User: The target is a phage tail assembly protein from Actinomycetes, or possibly one domain of it: MPEKTPQDRKAKDGGHRFTVGGKTYTLPAISEDAAAQIPGGYMYDAAMKPDDDMAQLRLAFATLEAAKPSPAALTALKSLPAPQMLEVIGAWMGESSGSSD
The starting design is an antibody Fv: VH: EVKLEESGGGLVQPGGSMKLSCVASRFTYDQNVMNWVRQSPEKGLEWVAQIQKLVKFLATHYAESVKGRFTISRDDSKSSVYLQMNNLRAEDTGIYYCTGPKMRNWGQGTLVTVSA VL: DIVMTQAAPSVPVTPGESVSISCRSSKSLLYEDGKNDLYWFLQRPGQSPQLLIYRASTRFSGVPDRFSGSGSGTAFTLRISRVEAEDVGVYYCMQSLEPLRTFGAGTKLELK

A model of the two together, with the target as the first chain:
């Protein structure tokens, strides 16, 4: 039986579910239109320097901004301790990187 | 704590093929970047390949000595990374490790021997 | 390719002594963010390599503070104070400035 943590379960409709205080929220799937809004330089830097934490964070936050999560999901995400918040964002972005569906 | 386990090594003749696997105990955000590194007495440690998940995109990089012969791939539903090795040469002999981001996690390695 | 050179193939040491291991690169490893992309690994006999230092001077979690990294540009040093028997093994430097990572040939720390 899978653990409910880490908070990286995939939602049925392609979004990414996470839990805060016993409640479930969803980060929306990253659409092609949203991905197109990510600055190309952030993508380039992240690809060329995979171990550069700042390059990865800039990409992560730009991606989150482009996906336009609901205010409730964003507030819940921001209430997590920083390591947990980053784990949720990373899992969400990772689910969007490979073949979807 | 993520643990990595390589498998698939063995003896192979020059010109042959082999596929290595690396299974992670769990896949987390920080496993977006995975590498293969090999080791031989003559060359020491030698980075081989890297695969990184980006938004809607997989980035791969290869050492010049293996380009066109080796292919790194991943299947996150199985918490696995693979290295397909074709047209193997004696110089490819070594212990192959998979590693995580910043090379902070290393498996135990799997031995590949290319010999006539 | 960036060539990494560890000039000493081995360094003898008596437990309790301090030792330094050198590494040089054929190009500056200073990245745009002001940090040097130089890593140090230890491989004990019969074991896989383990990360000690990343970004030239940052200790990885769980690494004792008697290990320290320094240097900038093309010249780097790993210092081990008060060497213990468990520190025996081969020390490798690696550059991560370019996607094509390269390692030094290693420096073996041996007990006298």
């Amino acid at each position: 039986m899978p653990e409910k943590t880490p908070q990286d379960r995939k939602a049925k409709d392609g979004g990414h579910r996470f839990t805060v205080g016993g409640k479930t929220y969803t980060l929306p799937a990253i659409s092609e239109d949203a991905a197109a809004q990510i600055p190309g330089g952030y993508m380039y830097d992240a690809a060329m320097k995979p171990d550069d934490d700042m390059a990865q964070l800039r990409l992560a936050f730009a991606t989150l901004e482009a996906a336009k999560p609901s205010p409730a999901a964003l507030t819940a995400l921001k209430s997590l301790p920083a390591p947990q918040m980053l784990e949720v964002i990373g899992a969400w972005m990772g689910e969007s990187s490979g073949s979807s569906d | 704590e993520v643990k990595l386990e390589e498998s698939g090594g063995g003896l192979v003749q020059p010109g042959g093929s082999m596929k290595l696997s690396c299974v992670a105990s769990r896949f987390t955000y920080d496993q977006n970047v995975m590498n293969w590194v090999r080791q031989s007495p003559e060359k020491g440690l030698e980075w081989v390949a890297q695969i990184q998940k980006l938004v809607k995109f997989l980035a791969t990089h290869y050492a010049e000595s293996v380009k066109g012969r080796f292919t790194i791939s991943r299947d996150d539903s199985k918490s696995s990374v693979y290295l397909q090795m074709n047209n193997l040469r004696a110089e490819d002999t070594g212990i192959y490790y998979c590693t995580g981001p910043k090379m902070r996690n290393w498996g135990q390695g799997t031995l590949v021997t290319v010999s006539a | 390719d960036i060539v990494m050179t560890q000039a000493a193939p081995s360094v003898p040491v008596t437990p309790g002594e301090s030792v330094s291991i050198s590494c040089r690169s054929s190009k500056s490893l200073l990245y745009e963010d002001g940090k040097n992309d130089l890593y140090w690994f230890l491989q004990r006999p019969g074991q896989s390599p383990q990360l000690l230092i990343y970004r030239a001077s940052t200790r990885f979690s769980g690494v004792p503070d008697r290990f320290s990294g320094s240097g900038s540009g093309t010249a780097f040093t790993l210092r081990i104070s008060r060497v213990e028997a468990e520190d025996v093994g081969v020390y490798y430097c690696m550059q991560s400035l370019e996607p094509l990572r390269t390692f030094g040939a290693g420096t073996k720390l041996e007990l006298k």
How does it sit?

Expert: The structures are computed, not measured, and so is every call on whether an edit strengthens, weakens or maintains binding. H: and L: mark the heavy and light chains, each numbered sequentially, and target residues have no prefix.

CDR-H1 lies against the helix bearing E87 and G90. In CDR-H2, H:L54 and H:V55 cover a hydrophobic patch that includes I38, M43 and A47. The light chain and CDR-H3 meet the stretch from M48 to D53, with salt bridges from L:R101 to D51 and H:K102 to D53.

User: What does H:K56F/H:K102G do?

Expert: Predicted affinity decreases. In the starting design, H:K56 hydrogen-bonds to the I30 backbone, while H:K102 holds D51 and D53. Neither replacement offers a charge or a side-chain hydrogen bond, which may matter, but the variant cannot be placed reliably. The start remains the parent, the design on which further edits are made.

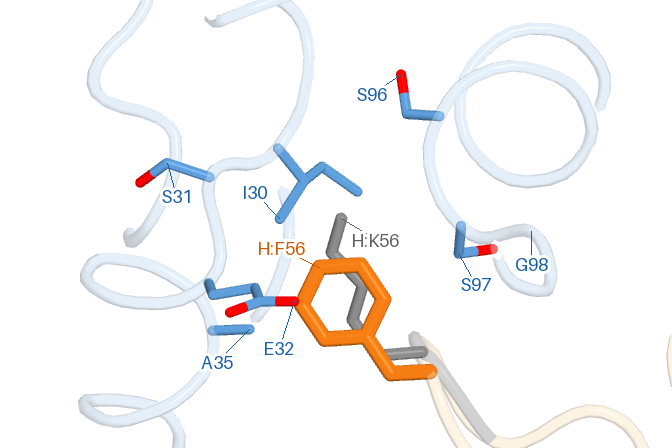
H:K56F near I30, S31 and E32, with the old side chain gray, the new one orange and target residues blue. In every panel, a dashed line is a polar contact in that particular model; only those that persist from model to model count as bonds in the text.

User: And H:L54V/L:S96T?

Expert: This pair is expected to reduce affinity, so the parent stays. Leucine at H:54 reaches M43, A46 and A47, whereas the shorter valine loses A46 and the backbone hydrogen bond to S97. Serine and threonine at L:96 both just graze D51. Poorer filling of the hydrophobic patch is a plausible cause, though the edits are not separated.

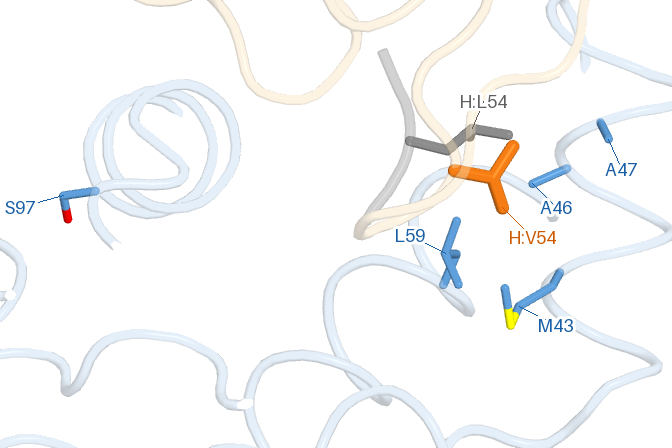
H:L54V beside M43, A46, A47 and S97.

User: How does H:F57W, in CDR-H2, fare?

Expert: Predicted affinity increases, and this variant becomes the parent. Phenylalanine only brushes S97, while the larger indole rests against A35 and M43, probably burying more nonpolar surface. H:Y29 also gains Q56, although H:V55 loses T63.

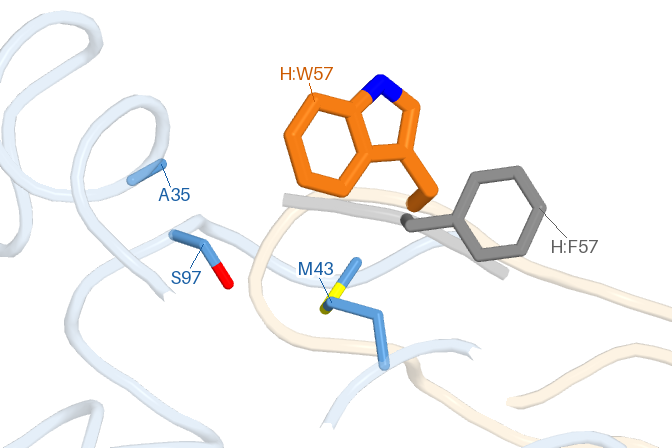
H:F57W with A35, M43 and S97.

User: What about H:T28V/H:Y29R/H:L54F?

Expert: Predicted affinity decreases sharply, and the edits are dropped. In the parent, H:T28 has little contact, H:Y29 nestles among Q56, L57, A60 and L86, and H:L54 covers M43, A46 and A47. Arginine could put a charge in greasy surroundings and phenylalanine could crowd its site, but with no dependable model of the complex these are guesses.

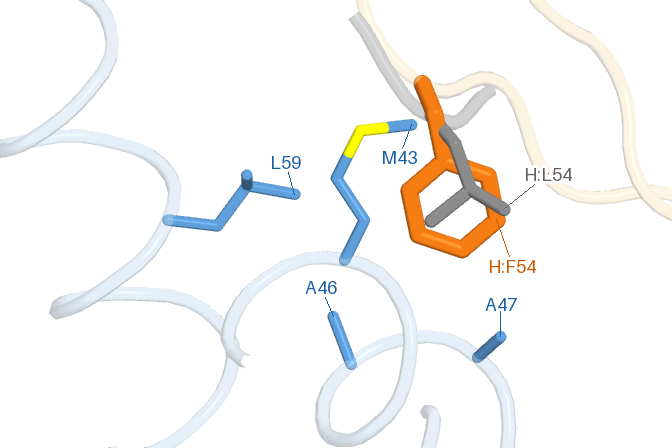
H:L54F near M43, A46, A47 and L59.

User: What comes of H:N32Y/H:K53R/H:W57V?

Expert: The combination is expected to enhance affinity and is the new parent. Asparagine at H:32 hardly reaches Q56, but tyrosine lies against it and hydrogen-bonds to D53 and the P50 backbone. At H:53, lysine's hydrogen bonds to the M93 and G94 backbone give way to arginine bonding with G90 and lying along all three residues. Valine at H:57 gives up A35 and M43, so the tryptophan is dispensable in this combination.

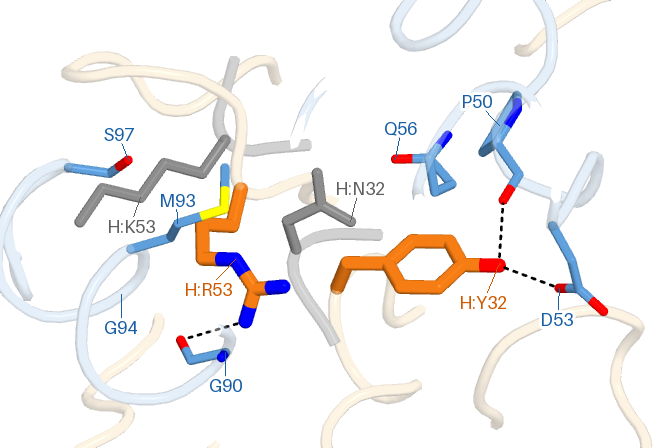
H:K53R and H:N32Y with P50, D53, Q56, G90, M93 and G94.

User: What if H:Y32N is made alone?

Expert: Predicted affinity decreases. Asparagine loses the hydrogen bonds to P50 and D53 and keeps only a faint touch on Q56. This isolates the tyrosine as a contributor, probably because its ring supplies both surface and reach. The parent keeps it.

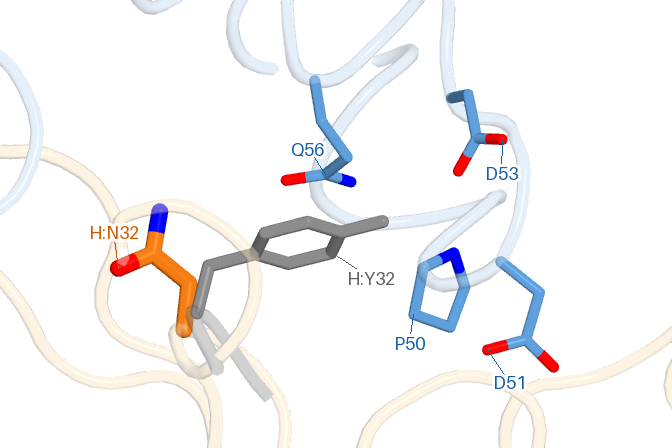
H:Y32N near P50, D51, D53 and Q56.

User: And H:F27Q/L:R101E?

Expert: A large reduction in affinity is expected, so neither is kept. The parent's H:F27 lies over G90 and A91, and L:R101 pairs with D51. Glutamine removes the flat ring, and glutamate would face a like charge. Either could be responsible, and the variant's binding position is too uncertain to say more.

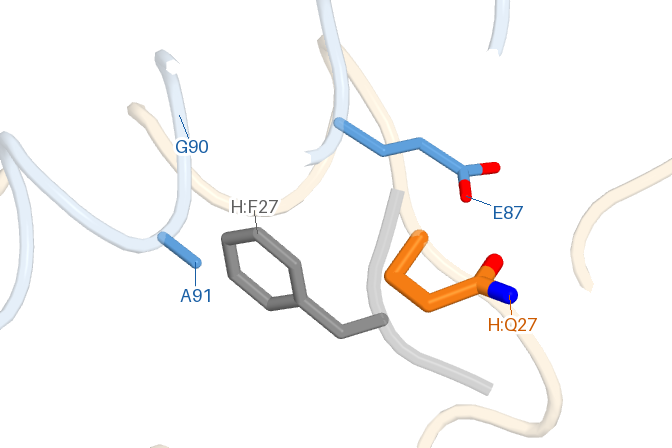
H:F27Q near E87, G90 and A91, with the variant laid onto the parent's pose.

User: How about H:V33A/L:S96T?

Expert: Predicted affinity increases, making this the parent. Alanine at H:33 touches P50 as valine does, and H:Q50 now joins it, perhaps because the smaller side chain leaves room. At L:96, serine's hydrogen bond to D51 is replaced by a backbone hydrogen bond to K49. Neither edit can take the credit alone.

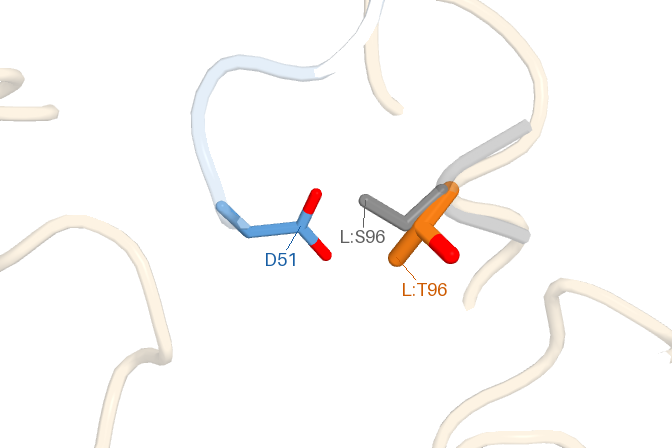
L:S96T beside D51.

User: What does H:Q52H do in CDR-H2?

Expert: It is expected to reduce affinity greatly and is not adopted. Glutamine hydrogen-bonds to the A46 backbone and leans on P50. Histidine keeps the A46 bond and adds one to Q56, but loses P50, while H:A33 and H:F27 also lose their partners. The rigid ring may shift the fit more than a new hydrogen bond can repay.

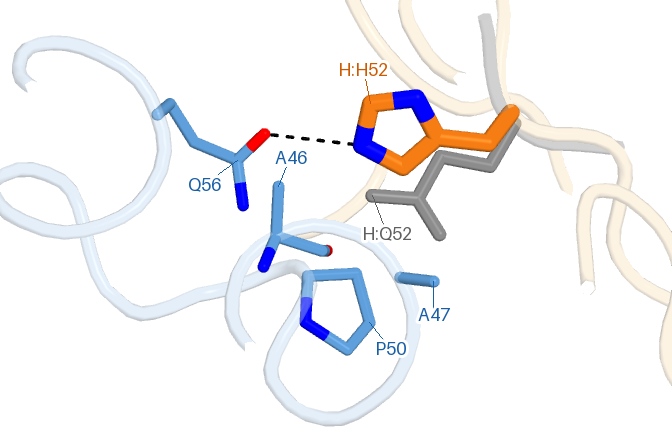
H:Q52H among A46, A47, P50 and Q56.

User: And H:Y32N/L:T96S?

Expert: Predicted affinity decreases, leaving the parent in place. Asparagine hydrogen-bonds to Q56 but gives up tyrosine's bonds to D53, and H:Y29 loses A60 and G90. Serine at L:96 keeps the backbone bond to K49 and adds one to D51. Losing the tyrosine is the likelier cause, given its earlier reversal.

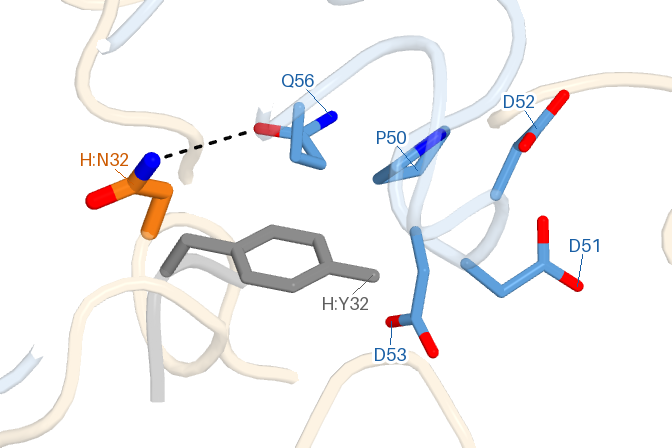
H:Y32N with P50, D51, D52, D53 and Q56.

User: What happens with H:F27Y/L:T96H?

Expert: There is a steep decrease in predicted affinity, and the pair is discarded. Tyrosine keeps phenylalanine's contacts with G90 and A91 and adds a hydrogen bond to the G90 backbone. Histidine trades the K49 backbone bond for a hold on D51. Meanwhile H:R53, H:L54 and H:K56 lose contact with G90, M43 and I30, respectively, so the added bulk may unseat CDR-H2.

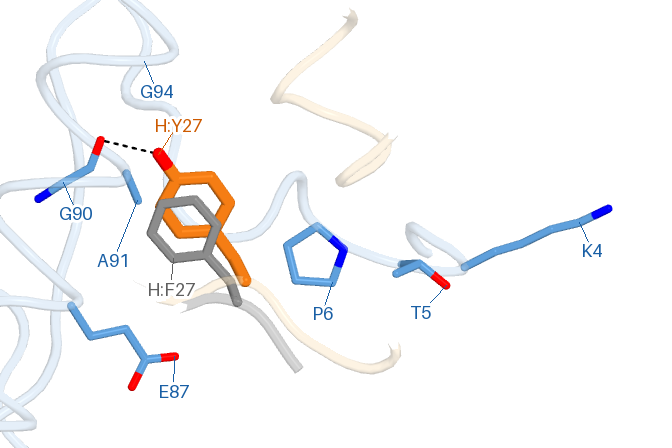
H:F27Y near E87, G90, A91 and G94.

User: What about L:D37E, in CDR-L1?

Expert: Affinity is expected to fall sharply, so aspartate stays. Both acids form a salt bridge with K49, but with glutamate, L:T96 and L:L97 lose their backbone bonds to K49, and L:Y39 loses D51. The extra methylene probably displaces the lysine and its loop.

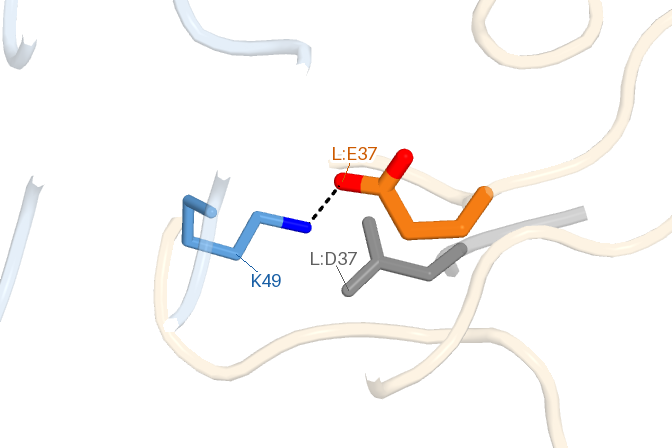
L:D37E beside K49.

User: And H:Q50Y/H:K102V/L:Y39N?

Expert: Predicted affinity decreases, and the parent is unchanged. Tyrosine at H:50 touches P50 as glutamine does. Valine at H:102 contacts D51 but cannot form lysine's salt bridge to D53, though H:R104 supplies one. Asparagine at L:39 loses tyrosine's hydrogen bond to D51, presumably for lack of reach. The individual effects cannot be untangled.

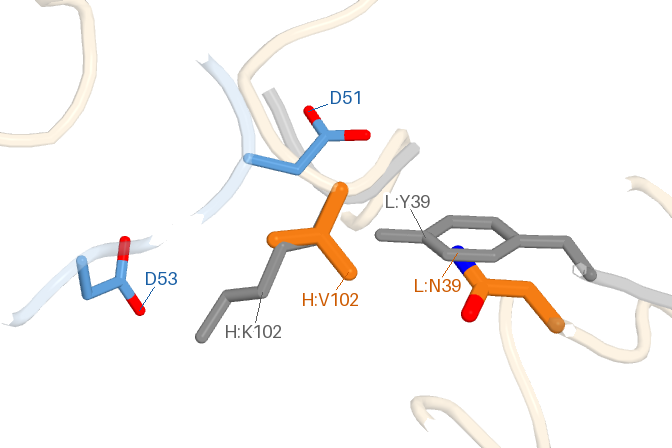
H:K102V and L:Y39N near D51 and D53.

User: How does L:Y31D fare?

Expert: This edit is expected to reduce affinity markedly and is left out. Tyrosine lies against K49, whereas aspartate makes no lasting contact, and the L:D37 salt bridge disappears too. The ring probably holds the lysine in position, which an extra negative charge cannot do.

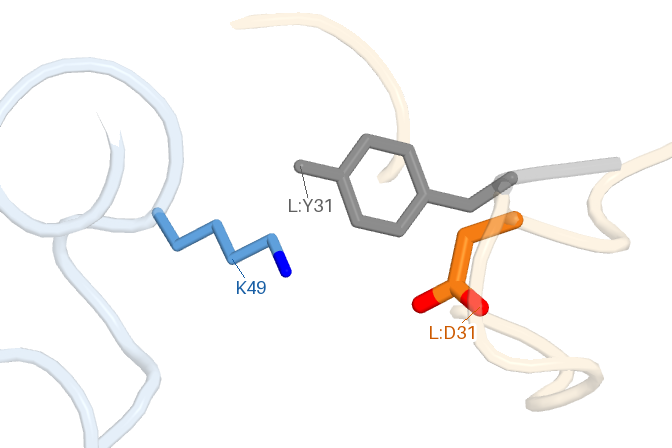
L:Y31D near K49.

User: What does L:R101K do in CDR-L3?

Expert: Predicted affinity decreases greatly, so arginine remains. Lysine still forms the salt bridge with D51, but L:Y39 loses its bond to that residue and H:A33 loses P50. Arginine's broad, planar guanidinium may orient the loop in a way that charge alone does not.

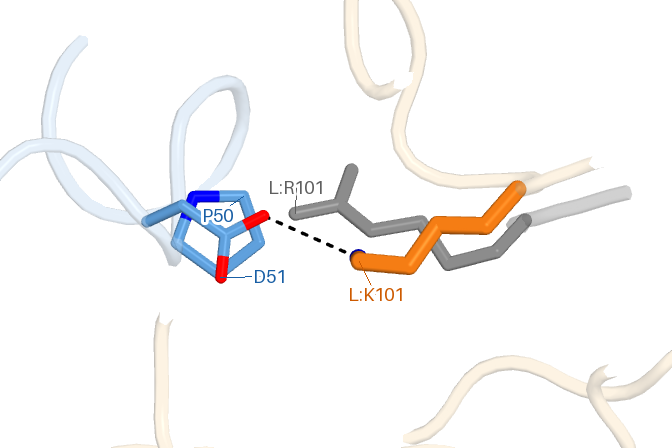
L:R101K beside P50 and D51.

User: And H:Y32N by itself on this parent?

Expert: It is expected to reduce affinity and is not kept. Tyrosine's hydrogen bonds to the side chain and backbone of D53 vanish, contact with Q56 becomes marginal, and H:Y29 slips off A60 and G90. The ring seems to support its neighbor as well as making its own contacts.

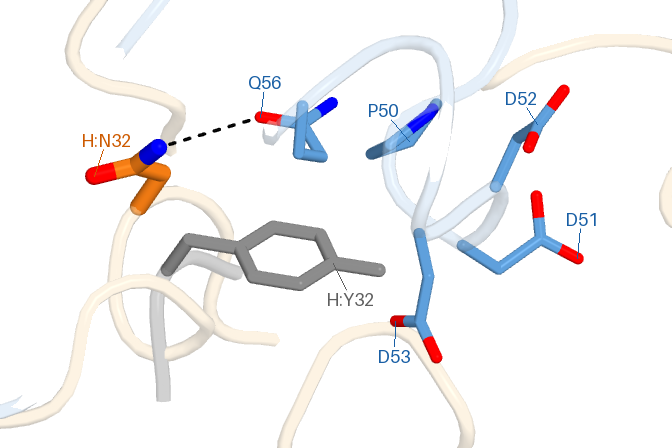
H:Y32N near P50, D51, D52, D53 and Q56.

User: Which design comes out best overall?

Expert: It is the current parent, carrying H:N32Y/H:V33A/H:K53R/H:F57V/L:S96T. Its predicted affinity is far higher than that of the start, and its interface is modelled with confidence.

Its sequence is: VH: EVKLEESGGGLVQPGGSMKLSCVASRFTYDQYAMNWVRQSPEKGLEWVAQIQRLVKVLATHYAESVKGRFTISRDDSKSSVYLQMNNLRAEDTGIYYCTGPKMRNWGQGTLVTVSA VL: DIVMTQAAPSVPVTPGESVSISCRSSKSLLYEDGKNDLYWFLQRPGQSPQLLIYRASTRFSGVPDRFSGSGSGTAFTLRISRVEAEDVGVYYCMQTLEPLRTFGAGTKLELK

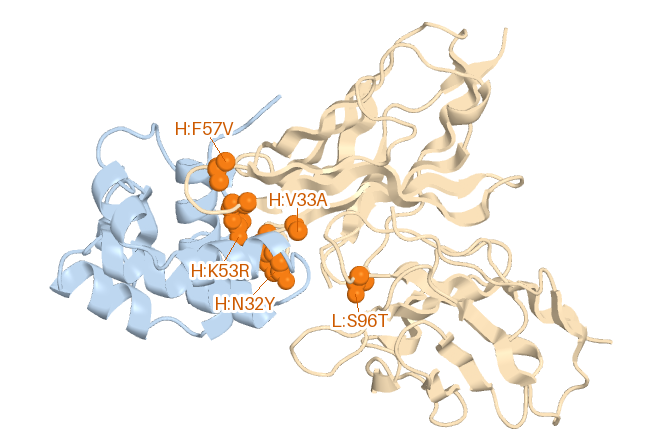
The whole final complex, with the target pale blue, the binder pale orange and side chains that differ from the start as orange spheres.

User: So what does this target want from a binder?

Expert: The predictions favor a precise fit around K49 to D53. K49 prefers an aromatic ring at L:31 and the short acid at L:37, D51 prefers arginine at L:101, and P50 suits glutamine at H:52. Tyrosine at H:32, reaching D53 and Q56, is the best-supported gain.

With less certainty, because these positions change only alongside others, they favor H:F27 and H:Y29 against the helices, H:L54 on the hydrophobic patch and H:R53 along G90 to G94. The same goes for a small H:33, threonine at L:96, tyrosine at L:39, and lysines at H:56 and H:102 near E32 and D53. H:57 is more flexible, with both tryptophan and valine appearing in improved variants.

They argue against replacing the contacting aromatic rings with small or charged residues, putting an acid opposite D51, and assuming that a swap is safe because it keeps a salt bridge or adds a hydrogen bond. Around this loop, length and shape appear to matter as much as charge.